# Designing a nanobody against a DUF4258 protein

The target is a DUF4258 domain-containing protein from unclassified Ignavibacteria, and the sequence shown may be just one domain of it. The binding site combines short helices, the loop between them and nearby strands.

Target sequence: MKPIRLSLHAQSYLIKRGFSFAEVESAIRNCEWHLTDQGRYDCRKNFTFEKMWNGVHYSTKQVRPIFVKEENEIVVITVYTYFF

Starting nanobody (VHH): QVQLQESGGGLVMTGGSLRLSCAVSGRISSTYVIAWFRQAPGKEREFVSGMIWSTGITYSADSVKDRFTISRDKTKNTVYLQMNSLKPEDTAVYYCAAINMYTSSGASDPSSADYWGQGTQVTVSS

Residues are numbered sequentially along each chain, without an antibody numbering scheme. All structures and binding outcomes here are computed predictions, and none comes from an experiment. Each round makes substitutions in the incumbent, the best binder so far, and is judged against it.

## The binder's CDR2 and CDR3 loops

Q: Round 1 combines Ile52Asn in CDR2 with Ser104Asn and Ser108Phe in CDR3. Ile52 packs against target Gln11, Ser104 makes a backbone hydrogen bond to target Ser20, and Ser108 grazes target Ile15 and Trp53. What happens?

A: The result is a large predicted loss, with no reliable binding pose. Lost hydrophobic packing or crowding by phenylalanine could be responsible, but the substitutions cannot be judged separately.

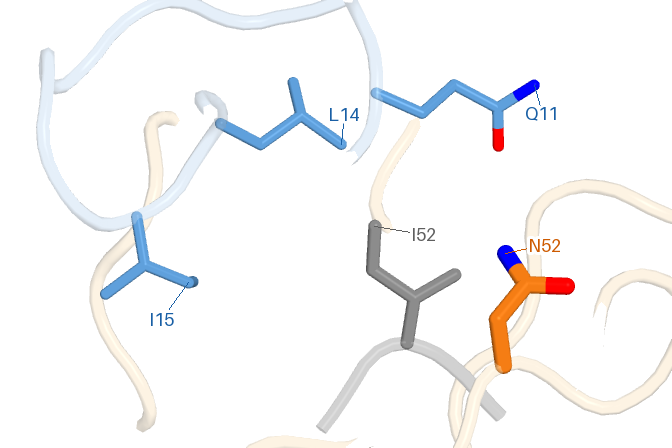
Ile52Asn beside Gln11, Leu14 and Ile15, with the old side chain gray, the new one orange and target residues blue. These views use one predicted model apiece and draw its polar contacts as dashes; the description keeps to bonds found in a majority of the models.

Q: Round 2 tries Ile57Phe in CDR2, where isoleucine rests against target Gln11 and Ser12. How does an aromatic ring fare?

A: It is predicted to be damaging. The model settles on no dependable pose, perhaps because a broad, rigid ring fits this helix surface less well than a compact branched chain.

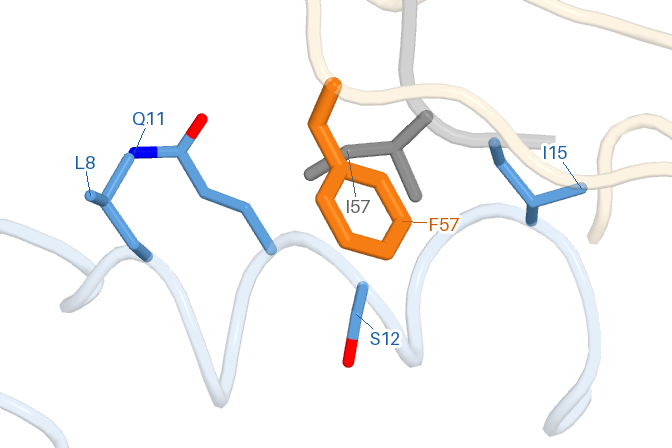
Ile57Phe with target Leu8, Gln11, Ser12 and Ile15.

## CDR3 opposite target Phe21

Q: Binder Tyr102 packs against target Phe21. What does Tyr102Leu do in round 3?

A: It brings a predicted loss and leaves the pose uncertain. Leucine keeps hydrophobic character but has neither a flat face nor a polar group, and either might matter here.

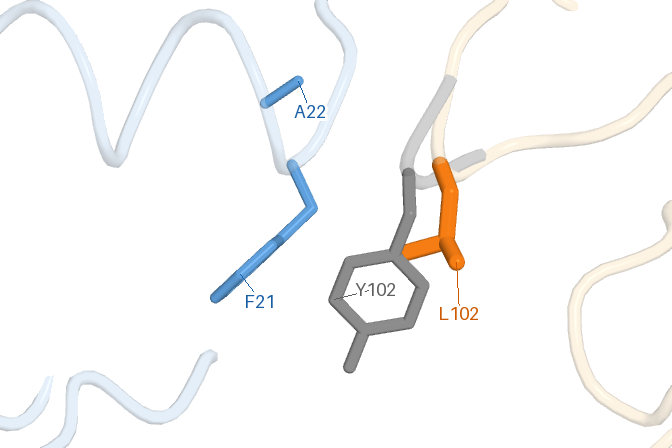
Tyr102Leu near target Phe21 and Ala22.

Q: Round 4 replaces the same tyrosine on target Phe21 through Tyr102Arg. What is the effect?

A: This is predicted to be tolerated, with about the same standing, so Tyr102 stays. Arginine packs on Phe21, forms a backbone-to-backbone hydrogen bond with target Ala22 and makes a salt bridge to target Glu25. Its planar, polar end may stand in for the tyrosine ring, though the charge pair yields no net benefit.

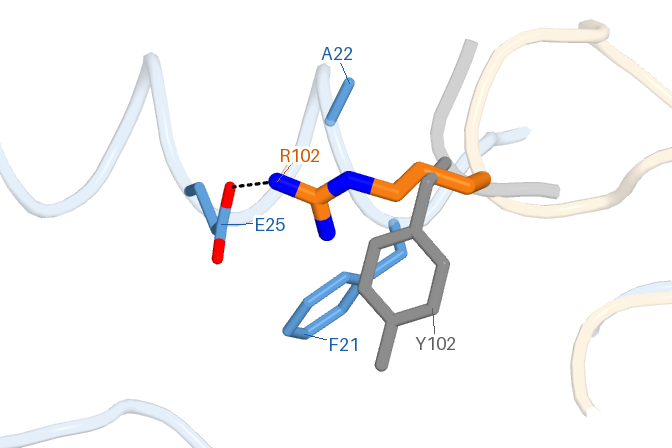
Tyr102Arg with target Phe21, Ala22 and Glu25.

## Around the target's Ile15–Ser20 loop and nearby strands

Q: Round 5 makes Ser105Tyr in CDR3, where serine has a backbone hydrogen bond to target Lys61. How does the design respond?

A: A predicted loss follows, and no trustworthy pose emerges. The position may be too confined for a large ring.

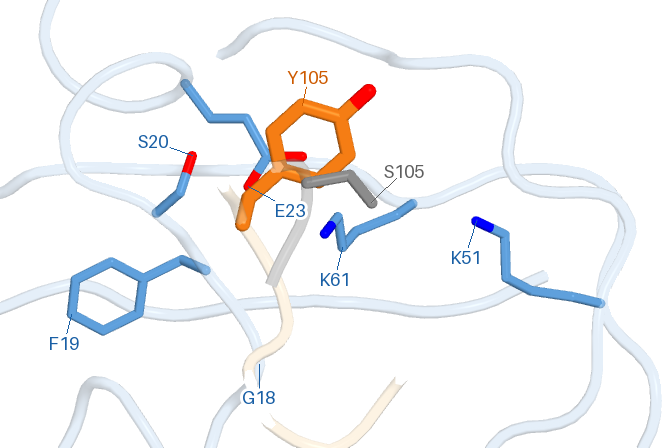
Ser105Tyr laid onto the earlier design's pose, near target Gly18, Phe19, Ser20, Glu23, Lys51 and Lys61.

Q: Round 6 tests Ser108Gln in CDR3, where serine only brushes target Ile15 and Trp53. What does the longer side chain do?

A: It is predicted to be strongly advantageous, and this design becomes the incumbent. Glutamine packs against both residues and hydrogen-bonds to the target backbone at Ile15 and Lys16. Its length probably fills a gap while delivering its amide to backbone groups that serine cannot reach.

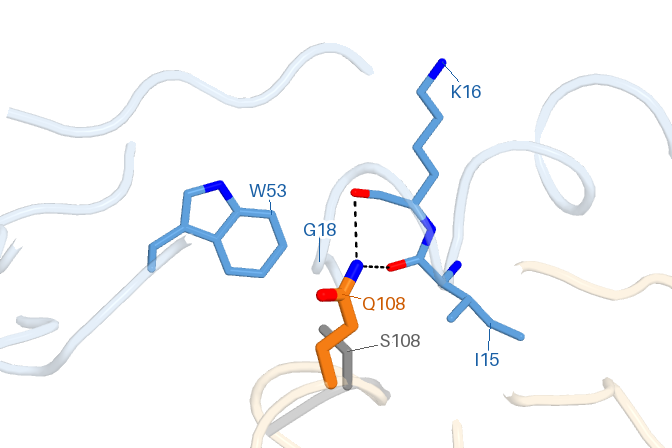
Ser108Gln with target Ile15, Lys16, Gly18 and Trp53.

Q: Round 7 joins Gly50Gln and Thr55Ser in CDR2 with Ser105Tyr. Gly50 lightly touches target Ile15, Thr55 skims target Leu8 and Gln11, and Ser105 has its backbone bond to target Lys61. What results?

A: The combination is predicted to be severely damaging, and no reliable pose is found. Tyr105 is a suspect after round 5, although glutamine could also crowd the space around position 50.

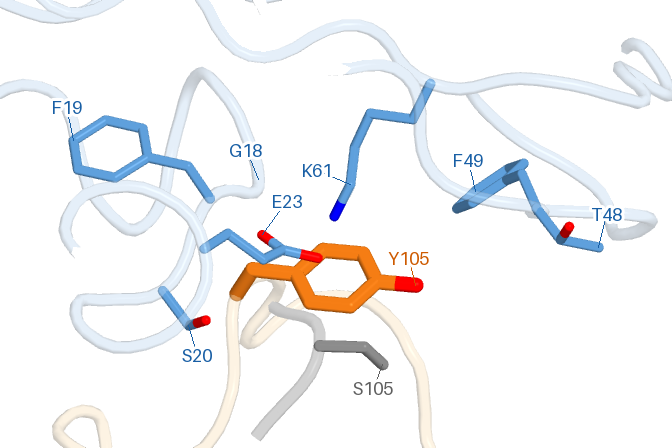
Ser105Tyr laid onto the earlier design's pose, with target Gly18, Phe19, Ser20, Glu23, Thr48, Phe49 and Lys61.

Q: Round 8 makes Gln108His. The glutamine packs on target Ile15 and Trp53 and bonds to the backbone of Ile15 and Lys16. How does histidine compare?

A: The predicted loss is large. Histidine keeps the Ile15 bond and Trp53 packing but gives up the Lys16 bond and Ile15 packing, and binder Asp109 loses its salt bridge to target Lys51. New contacts from binder Ile57 to target Leu8, and from Tyr102 to target Ala22 and Glu25, do not compensate. A rigid ring seems unable to match glutamine's flexible reach.

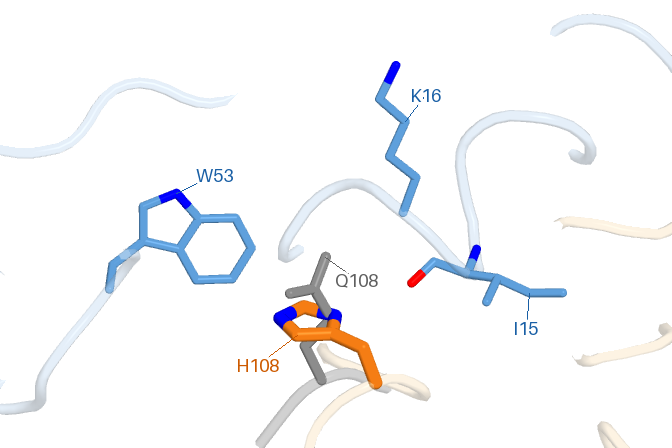
Gln108His beside target Ile15, Lys16 and Trp53.

Q: Round 9 tries Asp109Ser in CDR3, where aspartate forms the salt bridge with target Lys51. What follows?

A: It is predicted to be very damaging. Serine holds no steady target contact, although binder Tyr102 gains a hydrogen bond to target Glu25. Removing the negative charge facing lysine is the likely cost.

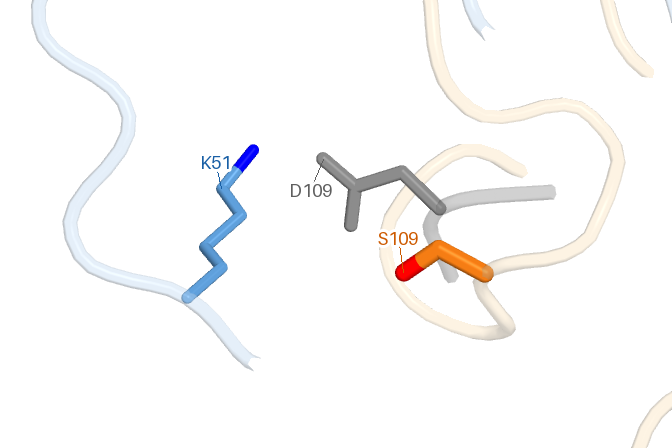
Asp109Ser opposite target Lys51.

Q: Binder Gly106, in CDR3, makes only glancing contact with target Gly18 and Phe19. What comes of Gly106Thr in round 10?

A: Threonine is predicted to be tolerated without improving the design, so glycine remains. It packs against target Gly18, Phe49 and Trp53, while binder Gln108 stops packing on target Ile15. These changes may cancel out.

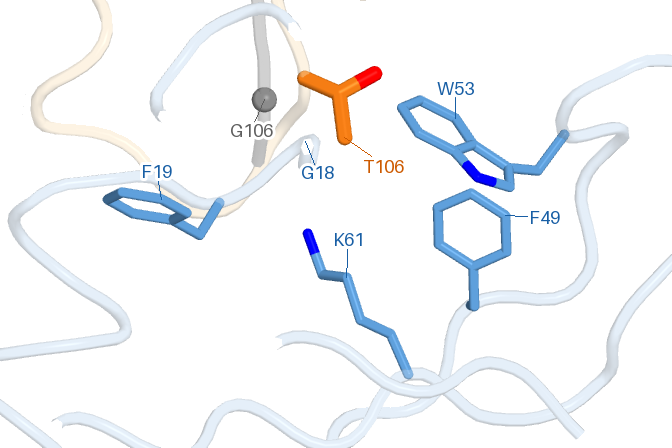
Gly106Thr among target Gly18, Phe19, Phe49, Trp53 and Lys61.

## Around target Leu14 and Ile15

Q: Round 11 combines Ile52Gly, Met101Leu and Ser104Asn. Ile52 contacts target Gln11, and Ser104 has its backbone bond to target Ser20. Met101, in CDR3, packs on target Leu14 and shares a backbone hydrogen bond with target Phe21. How does this set fare?

A: It gives a heavy predicted loss, with no credible pose. Like round 1, it removes hydrophobic bulk at 52 and puts asparagine at 104, but neither round isolates a cause.

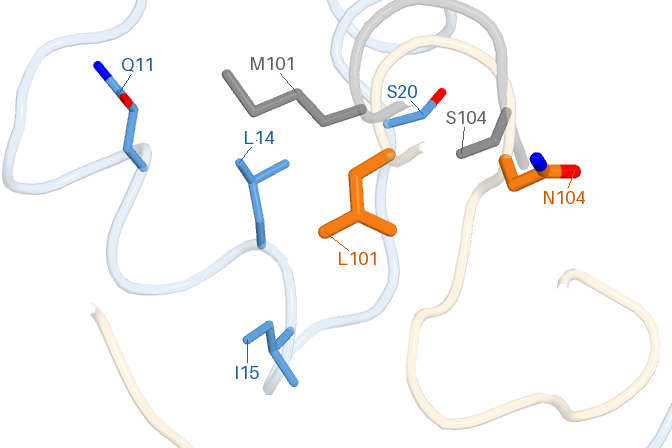
Met101Leu and Ser104Asn with target Gln11, Leu14, Ile15 and Ser20.

Q: Round 12 makes Gln108Val, replacing the side chain that lies on target Ile15 and Trp53 and bonds to the target backbone. What is the outcome?

A: Valine is predicted to be highly damaging. Only packing on Ile15 remains. Taken with serine and histidine, this suggests that position 108 needs length, flexibility and a polar tip together.

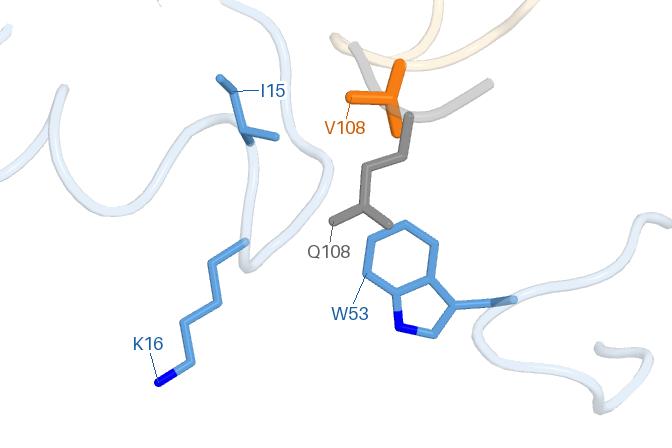
Gln108Val near target Ile15, Lys16 and Trp53.

Q: Round 13 brings together Ile52Leu, Thr55Ser and Met101Trp. Ile52 lies against target Gln11, Thr55 grazes target Leu8 and Gln11, and Met101 has its Leu14 packing and Phe21 backbone bond. What happens?

A: The set is predicted to be advantageous, and all three substitutions enter the incumbent. Trp101 keeps the backbone bond and spreads across target Leu6, Gln11, Leu14 and Phe21. Leu52 packs on target Leu14 and Ile15, while Ser55 makes no lasting contact. Binder Ile57 loses its Gln11 packing, and Gln108 its Lys16 bond. Fuller coverage of the hydrophobic surface plausibly outweighs those losses, but no single substitution can take the credit.

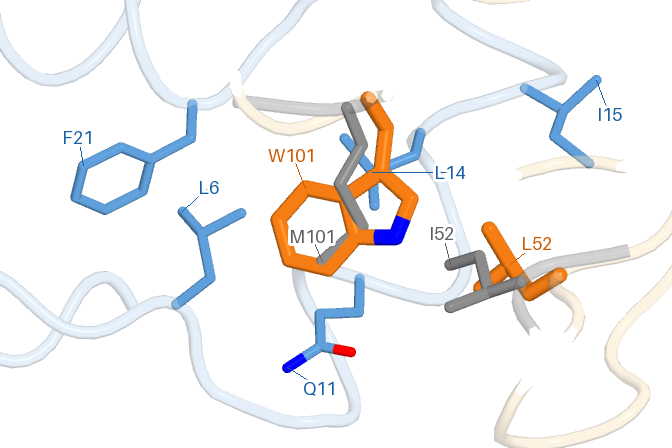
Met101Trp and Ile52Leu with target Leu6, Gln11, Leu14, Ile15 and Phe21.

Q: Round 14 makes Trp101Met, Gln108Ser and Ser111Thr, all in CDR3. Trp101 covers the patch around target Leu14, Gln108 holds target Ile15 and Trp53, and Ser111 just reaches target Lys51. How does the design compare?

A: A large predicted loss results. Met101 retains only the Leu14 packing and Phe21 backbone bond, and neither Ser108 nor Thr111 makes steady contact. Binder Phe47 and Leu52 come off target Ile15, and Ser104 loses its bond to target Ser20, despite added contacts from binder Ile57 and Tyr102. Given round 6, losing Gln108 probably contributes, so tryptophan's own value remains unresolved.

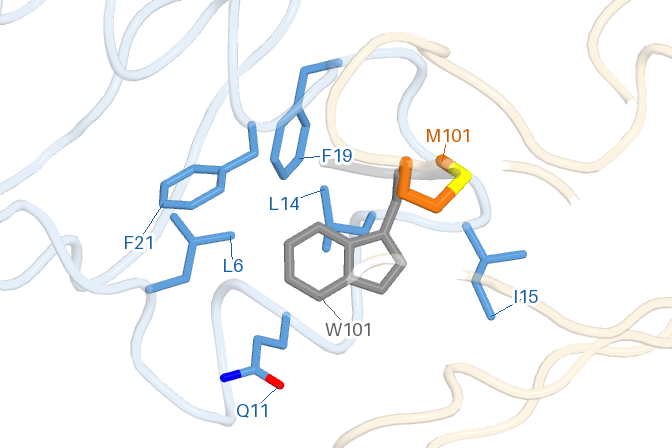
Trp101Met with target Leu6, Gln11, Leu14, Ile15, Phe19 and Phe21.

## CDR3 beside target Phe21 and Gly18

Q: Round 15 tests Tyr102His. In this incumbent, tyrosine packs on target Phe21 and shares a backbone hydrogen bond with target Ala22. What does the smaller ring do?

A: It is predicted to be tolerated, leaving the design about level, and the incumbent stands. Histidine preserves both contacts, and binder Gln108 regains its bond to target Lys16. Tyrosine, arginine and histidine all offer a planar group with polar atoms, which may explain why they fare better than leucine.

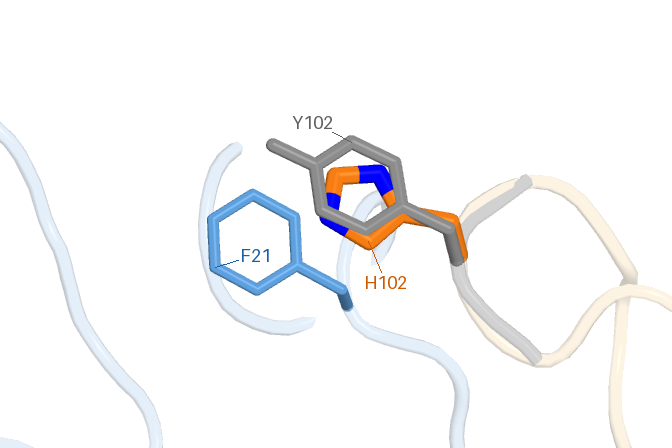
Tyr102His beside target Phe21.

Q: Round 16 makes Gly106Pro, replacing the glycine that skims target Gly18 and Phe19. What is the effect?

A: There is a predicted gain, and proline is carried forward. It packs against target Gly18, Phe49 and Trp53. Binder Ser105 now bonds to the Gly18 backbone and packs on target Phe19 and Ser20. The backbone bonds from Ser104 to target Ser20 and from Ser105 to target Lys61 disappear, as does Asp109's packing on target Lys51. Threonine reached the same surface without benefit, so proline's advantage may come from stiffening the loop in a suitable shape.

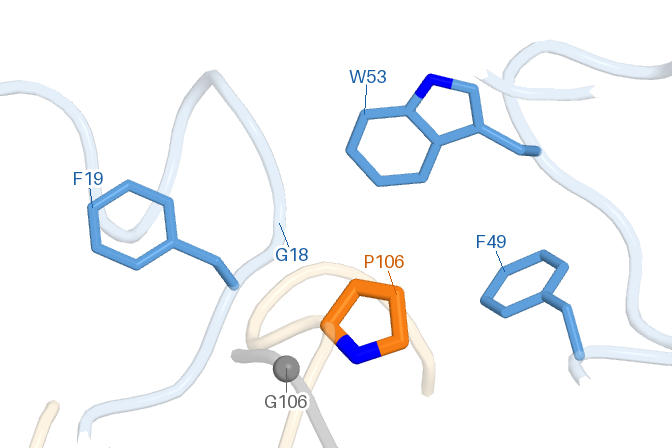
Gly106Pro with target Gly18, Phe19, Phe49 and Trp53.

## The whole interface

The round 16 design is the best overall, carrying Ile52Leu, Thr55Ser, Met101Trp, Gly106Pro and Ser108Gln. It shows a large predicted gain over the start, and its interface is modelled with confidence.

Final sequence: QVQLQESGGGLVMTGGSLRLSCAVSGRISSTYVIAWFRQAPGKEREFVSGMLWSSGITYSADSVKDRFTISRDKTKNTVYLQMNSLKPEDTAVYYCAAINWYTSSPAQDPSSADYWGQGTQVTVSS

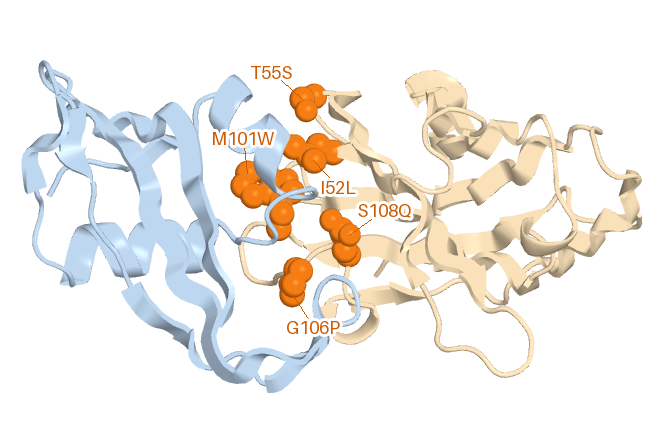
The final complex, with the target pale blue, the binder pale orange and side chains that differ from the start as orange spheres.

The predictions favor a nonpolar surround for target Ile15, supplied by binder Val33, Phe47, Leu52, Tyr59 and Ala107. They also favor glutamine at 108, which packs on target Ile15 and Trp53 while bonding to the target backbone. Trp101 and Leu52, favored as part of a set, cover the area around target Leu14, and a rigid proline at 106 suits target Phe49 and Trp53.

Opposite target Phe21, position 102 accepts a planar side chain with polar atoms. Position 105 appears best kept small and polar, with serine bonding to target Gly18, Glu23 and Lys61 in the final model. Aspartate at 109 is favored over serine, although its salt bridge to target Lys51 is not among the final steady contacts.

The predictions argue against phenylalanine at 57, leucine at 102, tyrosine at 105, and serine, histidine or valine at 108. Asparagine or glycine at 52 and asparagine at 104 also warrant caution, though they appear only in combinations.